Antibody Fv substitutions against a PadR family transcriptional regulator

The starting design is an antibody Fv that sits across a mostly helical face of a PadR family transcriptional regulator and reaches onto the neighbouring strands. All structures and binding effects described here come from computation, not measurement.

Target sequence: MAKSTTLLQGTLDLLILHSLGRGPLHGYAIAQTIHLLSDEVLTVEEGSLYPALYRLELDGALSSSWGLSENNRKAKYYEITRRGRKLIADQHQAWDRLSAAVDRVLARQPQ

Starting design: VH: QVQLVQSGAEVKKPGASVKVSCKASGYTFTDYYISWVRQAPGQGLEWMGVINSYGNAHYAQKLQGRVTMTTDTSTSTAYMELRSLRSDDTAVYYCARVDNYFLAVWGQGTTVTVSS VL: DIQMTQSPSSLSASVGDRVTITCRASEDIYNMLSWYQQKPGKAPKLLIYAADKLQTGVPSRFSGSGSGTDFTLTISSLQPEDFATYYCQQLFLPSTFGQGTKLEIK

This is the structural model for those sequences.
Amino acid sequence: MAKSTTLLQGTLDLLILHSLGRGPLHGYAIAQTIHLLSDEVLTVEEGSLYPALYRLELDGALSSSWGLSENNRKAKYYEITRRGRKLIADQHQAWDRLSAAVDRVLARQPQ
Amino acid sequence: QVQLVQSGAEVKKPGASVKVSCKASGYTFTDYYISWVRQAPGQGLEWMGVINSYGNAHYAQKLQGRVTMTTDTSTSTAYMELRSLRSDDTAVYYCARVDNYFLAVWGQGTTVTVSS
Amino acid sequence: DIQMTQSPSSLSASVGDRVTITCRASEDIYNMLSWYQQKPGKAPKLLIYAADKLQTGVPSRFSGSGSGTDFTLTISSLQPEDFATYYCQQLFLPSTFGQGTKLEIK
């Protein structure tokens, strides 16, 4: 396990699934999309990305196929499934609850 | 200690089926996936498939339609069933625990012999 | 399926030699590659994961390198117990192994 995944592992799944909402992407493009959408704050390393893609594919949230990348080389593309889209909704809701709870803790004084 | 113990050797005739078991101990069974790998006599390793703790499996294309992988979480046991056996299915069959995506812990192997 | 091609198919070397085994993928697999050692009659043993990370308990004379399509397993100073067959595995689904490299000690 890379240290960058200890806090954010469940969050990475949501970000991967969200990045695929507009169509199939290969792994590098997924990481690039997350990086750009976060204003370059989040950098997803290969050591975190591909284990997550493996798990999401085996669990049925993603499917994969080979296609040609923007530089005309074969790449493995991931596409979100119907199960994956349902998972986005559930995980986004869970994230909203979590982030609100964290904000409340940080805004309140310990008793 | 983490351990995978497989069922004993089997001798089968062509056309039969075989179901190999892989009993896990020393860890929380549902936290890891199980992969199956076989090796024909004198040959290399052949990946057969992988199953997650909820019963979803991916199989090698060559075996699609003939193989079924299952788990029983109440006994911490994974199963691999291969149907319509042929003589070229004679091999040692291994189960392995998947740590992330690599095969870190292996069973002792189960020899399956298919002969008329 | 992604094909994995190992070179050489077999080699002989002396104790103390530096040994290099290569593995080539038919497609870009990034660092999704592991290396295994197998001795006769035994299950395979994981040596290297994520192309270059040494598994716990594996001697430091083993190392892995490469990314993309070309990968190398190196044994820096061959020991008698390193006589075995070595396999690479690409780890996308569906996974595939290389055909193996048999290492014989002279």

Numbering is sequential along each chain. Heavy-chain Tyr33, Val50, Asn52 and His58 gather around target Leu58, while heavy-chain Tyr101 lies against target Pro51 and Tyr54. Light-chain Tyr30, Met32 and Phe92 surround target Tyr50, and light-chain Leu93 rests on target Tyr54, Glu57 and Leu58. On the strands, light-chain Glu27 touches target Trp66 and forms a salt bridge with target Lys74. Each mutant is made from, and compared with, the best design so far, called the template.

1. Heavy-chain Tyr54 to Glu with light-chain Glu27 to Trp raises predicted affinity, and the mutant becomes the template. In CDR-H2, the tyrosine has no stable contact, whereas the glutamate just reaches target Arg83, a complementary charge. In CDR-L1, Trp27 gives up the salt bridge but lays its broad ring against target Trp66, Gly67 and Lys74. Either substitution could account for the gain.

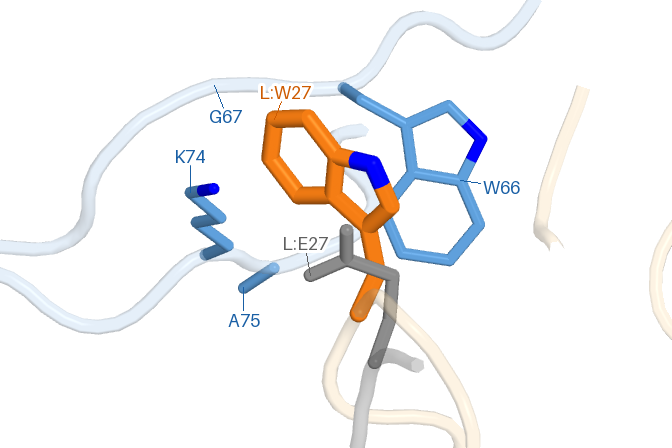
Light-chain Glu27 to Trp near target Trp66, Gly67 and Lys74, with the old side chain in gray, the new one in orange and the target in blue. Each close-up shows one of several predicted models, with close polar atoms joined by dashes; the text counts only contacts that most of the models share.

2. Light-chain Tyr30 to His and Leu93 to Asp score about level with the template, which stays. His30 keeps the contact with target Tyr50, adds a hydrogen bond to it and reaches target Glu46. In CDR-L3, position 93 leaves target Tyr54, Glu57 and Leu58 to form a hydrogen bond with target Trp66 and a salt bridge with target Lys76. Light-chain Ile2 loses target Trp66, and light-chain Asp28 loses a salt bridge to target Arg73, so gains and losses may cancel.

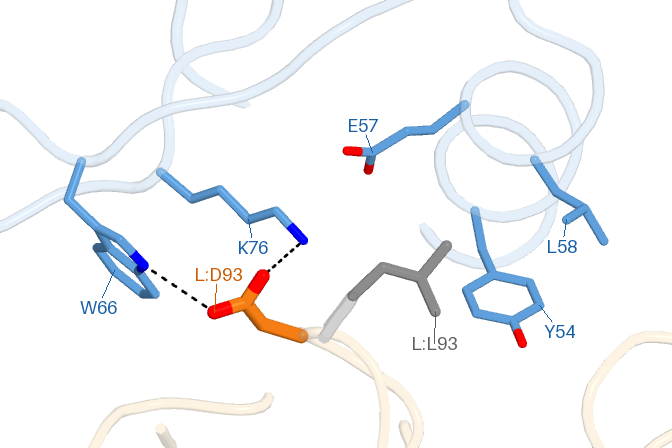
Light-chain Leu93 to Asp with target Tyr54, Glu57, Leu58, Trp66 and Lys76.

3. With light-chain Phe92 to Leu and Leu93 to Gly, the modelled interface deteriorates sharply, and the mutant is dropped. The phenylalanine spans target Tyr50, Trp66 and Lys76; leucine packs only against Tyr50, though its backbone bonds to Lys76. Gly93 has no side chain to cover the target helix. Shrinking both neighbours probably leaves CDR-L3 with too little contact surface.

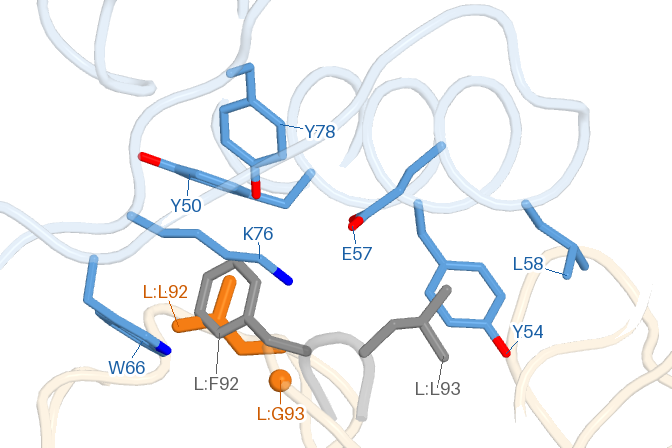
Light-chain Phe92 to Leu and Leu93 to Gly with target Tyr50, Tyr54, Leu58, Trp66 and Lys76.

4. Heavy-chain Ile34 to Asn, together with light-chain Tyr30 to His, Leu91 to Ser and Leu93 to Asp, is predicted to bind better. All four carry forward. His30 hydrogen-bonds to target Glu46 and Tyr50, and Asp93 again engages target Trp66 and Lys76. Since those two substitutions are neutral together in mutant 2, Asn34, Ser91 or both appear to tip the balance. The effect may be indirect: position 34 has no stable target contact, and position 91 only grazes target Tyr54, before and after.

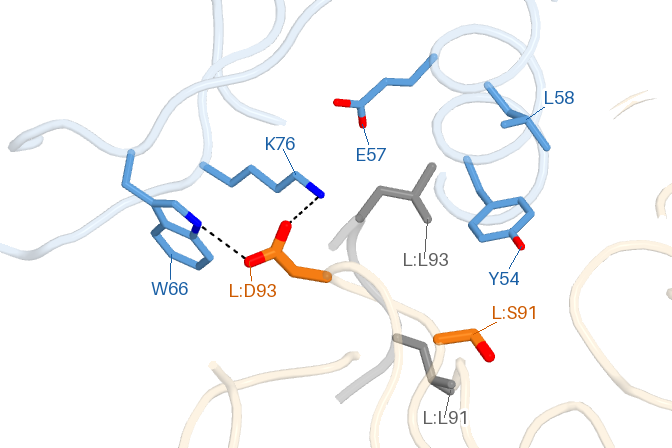
Light-chain Leu93 to Asp and Leu91 to Ser with target Tyr54, Glu57, Leu58, Trp66 and Lys76.

5. Heavy-chain Leu103 to Gly leaves predicted affinity essentially unchanged and is not kept. Neither residue makes a lasting contact with the target, which suggests that this CDR-H3 side chain contributes little.

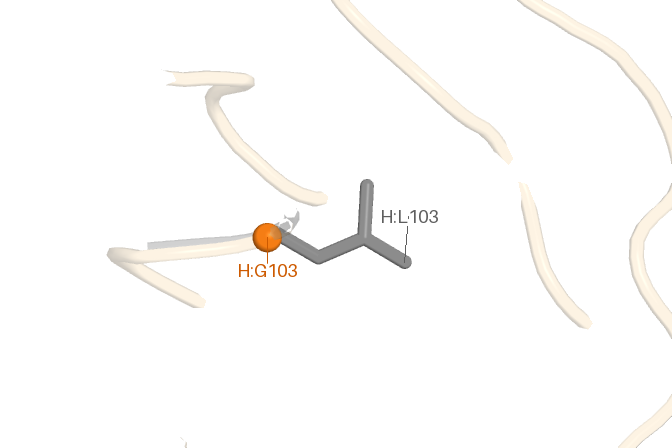
Heavy-chain Leu103 to Gly, with no target residue close enough to be drawn.

6. Light-chain His30 to Tyr and Met32 to His score far below the template and are discarded. In the template, His30 bonds to target Glu46 and Tyr50, and Met32 fits against target Tyr50, Pro51 and Tyr54. The mutant cannot be placed reliably, so its contacts are unknown. Earlier templates accommodate Tyr30, which casts more suspicion on replacing the flexible, nonpolar methionine with a polar ring.

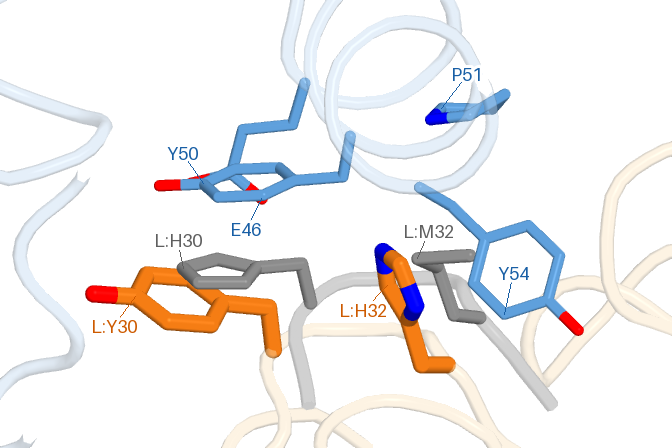
Light-chain His30 to Tyr and Met32 to His with target Glu46, Tyr50, Pro51 and Tyr54.

7. The modelled interaction gets weaker with heavy-chain Tyr101 to Gln and light-chain Ser91 to Leu, so the template stands. Gln101 still meets target Pro51 and Tyr54, but without an aromatic face to lay against their rings. Position 91 remains marginal to target Tyr54. Heavy-chain Tyr33 also loses target Tyr54, and light-chain Trp27 loses target Trp66. The cost could come from either substitution.

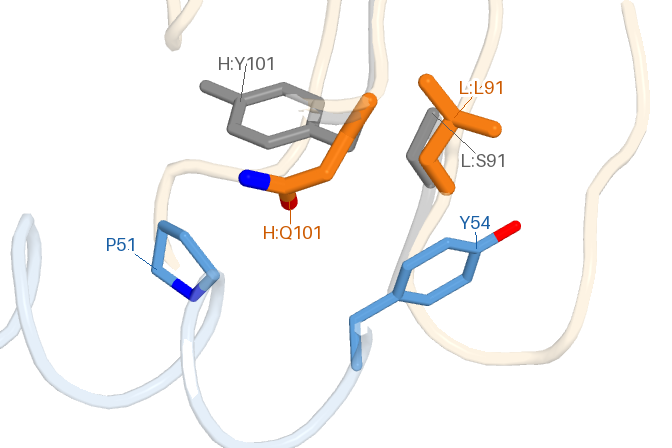
Heavy-chain Tyr101 to Gln and light-chain Ser91 to Leu with target Pro51 and Tyr54.

8. Light-chain Asn31 to Gly improves the modelled interface, giving a new template. The asparagine brushes target Glu46 and Gly47, and the glycine brushes only Glu46. The contacts do not explain the gain: light-chain His30 loses its hydrogen bond to target Tyr50, and light-chain Asp28 comes near the like charge of target Glu46. Glycine may let CDR-L1 adopt a more comfortable backbone shape.

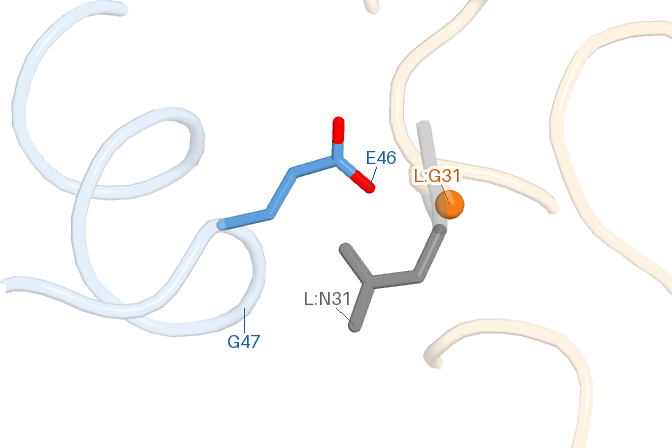
Light-chain Asn31 to Gly beside target Glu46 and Gly47.

9. Predicted affinity is lower for heavy-chain Ala57 to Leu with light-chain Gly31 to Arg, and neither is retained. Leu57 hardly reaches target Leu58, just like the alanine, and Arg31 finds no stable partner despite the nearby target Glu46. Some hydrogen bonds appear elsewhere, but heavy-chain Asn52 stops packing against target Leu58. The result fits a preference for glycine at 31 without isolating it.

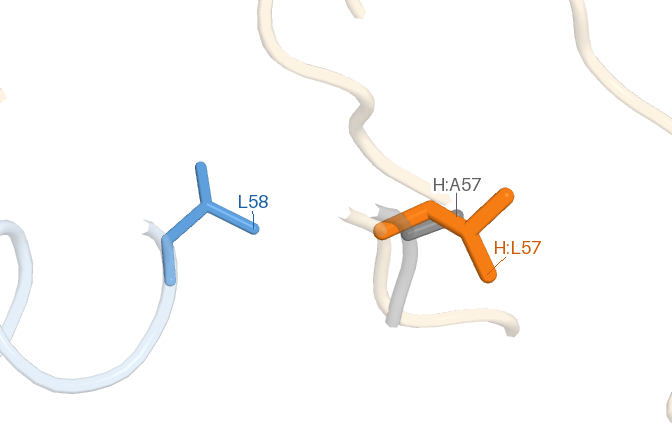
Heavy-chain Ala57 to Leu beside target Leu58.

10. Heavy-chain Val98 to Ile plus light-chain Phe92 to Ile is predicted to bind worse and is set aside. Position 98 only skims target Tyr54 with either side chain. Ile92 keeps target Tyr50 and the backbone hydrogen bond to target Lys76, but no longer packs against that lysine or target Trp66. The shorter reach at 92 is the likelier cause.

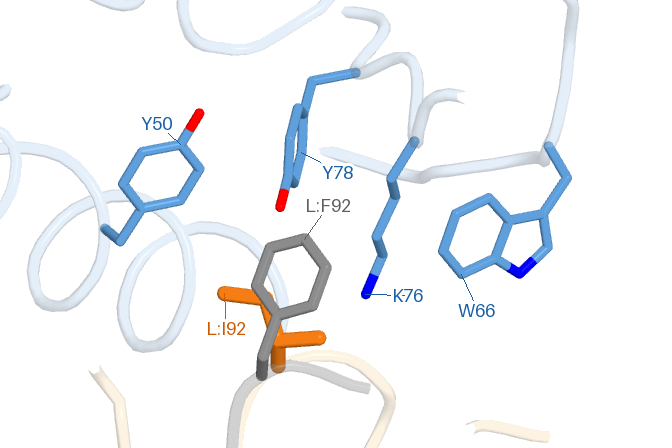
Light-chain Phe92 to Ile with target Tyr50, Trp66, Lys76 and Tyr78.

11. For light-chain Met32 to Trp and Phe92 to Tyr, predicted affinity is much lower, and the template is unchanged. No dependable binding arrangement emerges. Both original residues pack against target Tyr50, so enlarging them together may overcrowd that spot, although neither substitution is tested alone.

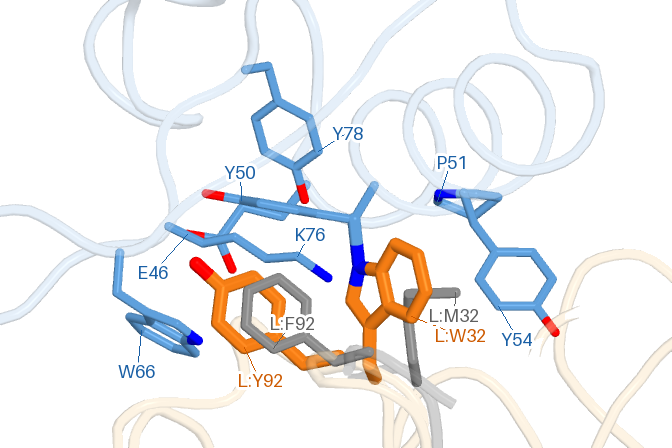
Light-chain Met32 to Trp and Phe92 to Tyr with target Tyr50, Tyr54, Trp66 and Lys76.

12. Heavy-chain Asn56 to Leu and light-chain Asp93 to Glu make no clear difference to the modelled interaction and are not adopted. Position 56 stays at the fringe of target Leu58, Asp59 and Gly60. The longer Glu93 loses the hydrogen bond to target Trp66 but still packs against it and keeps the salt bridge to target Lys76. Either acid seems to serve here.

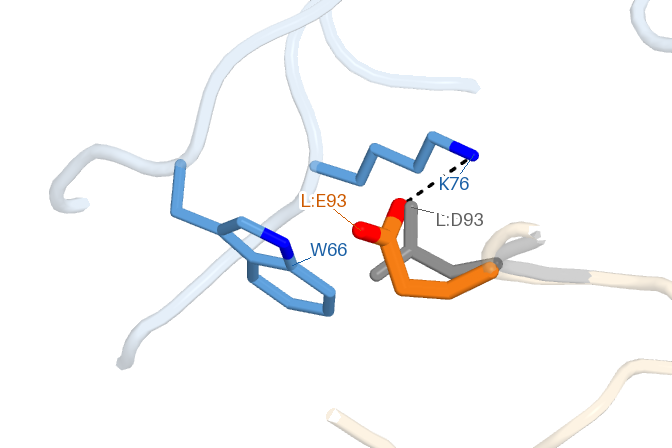
Light-chain Asp93 to Glu with target Trp66 and Lys76.

13. Heavy-chain Val98 to Phe with light-chain Met32 to His makes the modelled interaction far weaker, and the mutant is dropped. Phe98 now presses on target Tyr54, while position 32 keeps target Tyr50 but trades Tyr54 for Pro51. Heavy-chain Tyr33 and Tyr101 both lose target Tyr54 too, so the new rings may disrupt the packing around it. His32 is shared with mutant 6, though never isolated.

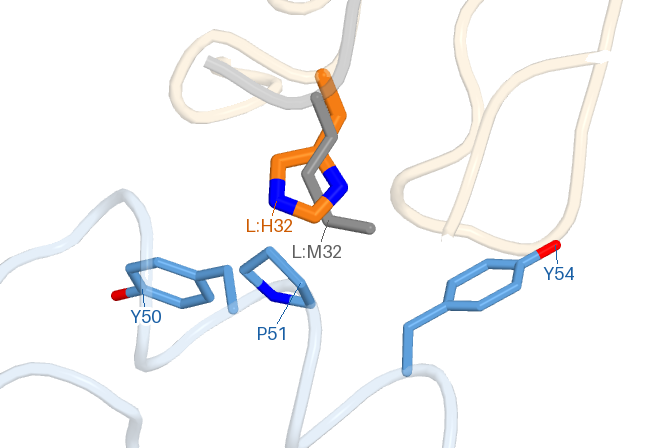
Light-chain Met32 to His with target Tyr50, Pro51 and Tyr54.

14. A mutant combining heavy-chain Tyr33 to Phe, Ala57 to Ser and Val98 to Ile with light-chain Phe92 to Glu scores below the template and is not kept. Phe33 preserves the packing on target Tyr54, Arg55 and Leu58 but lacks the hydroxyl that bonds to target Asp59. Glu92 retains only the backbone hydrogen bond to target Lys76, giving up the ring's packing. Ser57 and Ile98 make little or no contact, so the losses at 33 and 92 are the more plausible causes.

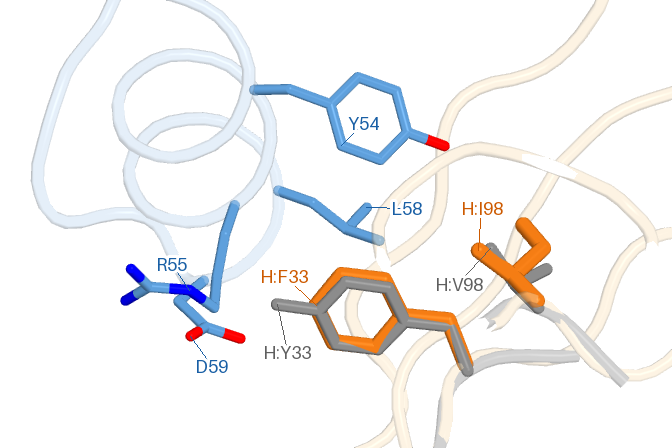
Heavy-chain Tyr33 to Phe and Val98 to Ile with target Tyr54, Arg55, Leu58 and Asp59.

15. Predicted affinity holds steady with heavy-chain Ala104 to Val and light-chain Trp27 to Glu, and the template stays. Position 104 has no stable target contact either way. Trp27 by now packs only against target Lys74, whereas Glu27 restores the salt bridge and touches target Trp66. Packing and charge pairing appear roughly interchangeable here.

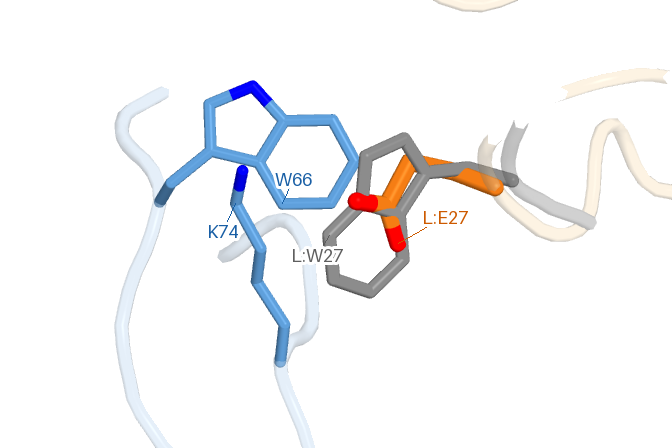
Light-chain Trp27 to Glu with target Trp66 and Lys74.

16. Heavy-chain Asn100 to Thr with light-chain Trp27 to Glu, Phe92 to Leu and Asp93 to Leu scores on a par with the template and does not replace it. Position 100 stays peripheral to target Pro51 and Tyr54, and Leu92 makes only faint contacts. However, Leu93 trades the salt bridge to target Lys76 for packing on target Tyr54, Glu57 and Leu58, and Glu27 pairs with target Lys74. These contacts may offset the missing ring, whereas Gly93 in mutant 3 offers no such cover.

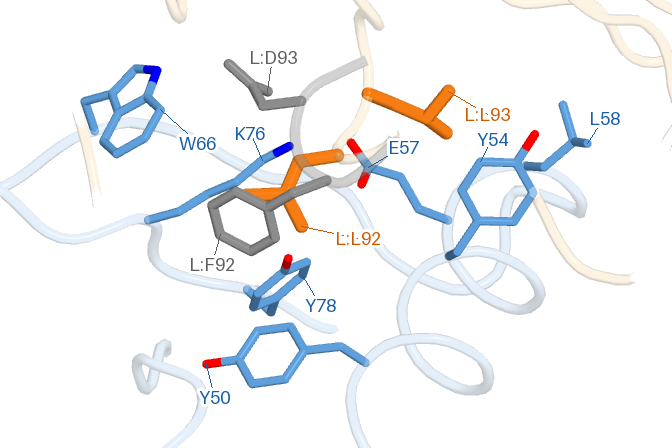
Light-chain Asp93 to Leu and Phe92 to Leu with target Tyr50, Tyr54, Leu58, Trp66 and Lys76.

17. Heavy-chain Tyr101 to Leu and light-chain Phe92 to Asp are predicted to bind far worse and are discarded. Leu101 still contacts target Pro51 and Tyr54, but the short, charged Asp92 hardly reaches target Tyr50 or Lys76 and loses Trp66. Heavy-chain Tyr33 and light-chain Met32 also lose target Tyr54. Removing both rings probably loosens the nonpolar centre of the interface.

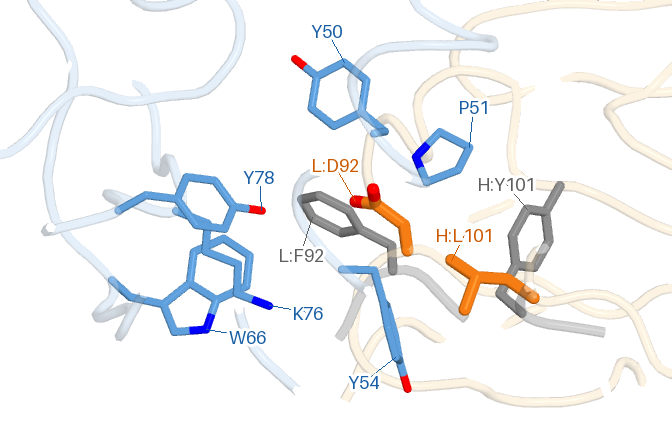
Light-chain Phe92 to Asp and heavy-chain Tyr101 to Leu with target Tyr50, Pro51, Tyr54, Trp66 and Lys76.

The best design overall is mutant 8, which has a confidently modelled interface and is predicted to bind far better than the start. It carries heavy-chain Asn34 and Glu54 and light-chain Trp27, His30, Gly31, Ser91 and Asp93.

Final design: VH: QVQLVQSGAEVKKPGASVKVSCKASGYTFTDYYNSWVRQAPGQGLEWMGVINSEGNAHYAQKLQGRVTMTTDTSTSTAYMELRSLRSDDTAVYYCARVDNYFLAVWGQGTTVTVSS VL: DIQMTQSPSSLSASVGDRVTITCRASWDIHGMLSWYQQKPGKAPKLLIYAADKLQTGVPSRFSGSGSGTDFTLTISSLQPEDFATYYCQQSFDPSTFGQGTKLEIK

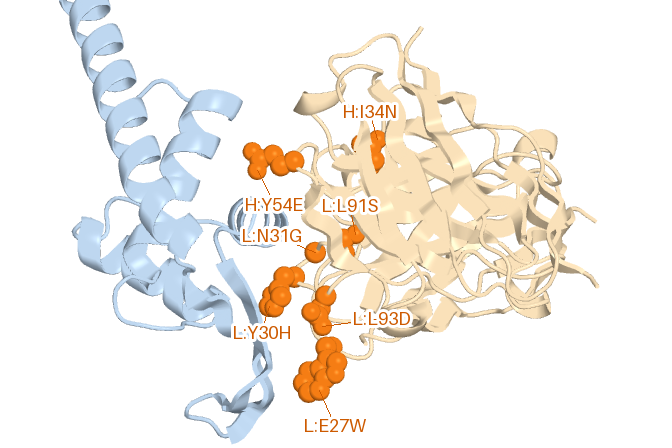
The whole final complex, with the target in pale blue, the binder in pale orange and the side chains that differ from the start as orange spheres.

The predictions favor close nonpolar packing over target Tyr50, Pro51, Tyr54 and Leu58. Light-chain Met32 and Phe92 and heavy-chain Tyr33 and Tyr101 supply much of it, with heavy-chain Val50, Asn52 and His58 closing around target Leu58. Polar partners suit the rim: heavy-chain Tyr33 and Asn52 for target Asp59, heavy-chain Glu54 for target Arg83, and light-chain His30 for target Glu46. Light-chain 93 takes either an acid facing target Lys76 or a leucine on the helix, light-chain 27 takes Trp or Glu beside target Lys74, and light-chain 31 does best as glycine.

Although the evidence comes mostly from combined substitutions, the predictions argue against rings at light-chain 32, acids at light-chain 92, removing the ring at heavy-chain 101, and shrinking light-chain 92 without compensating contacts nearby.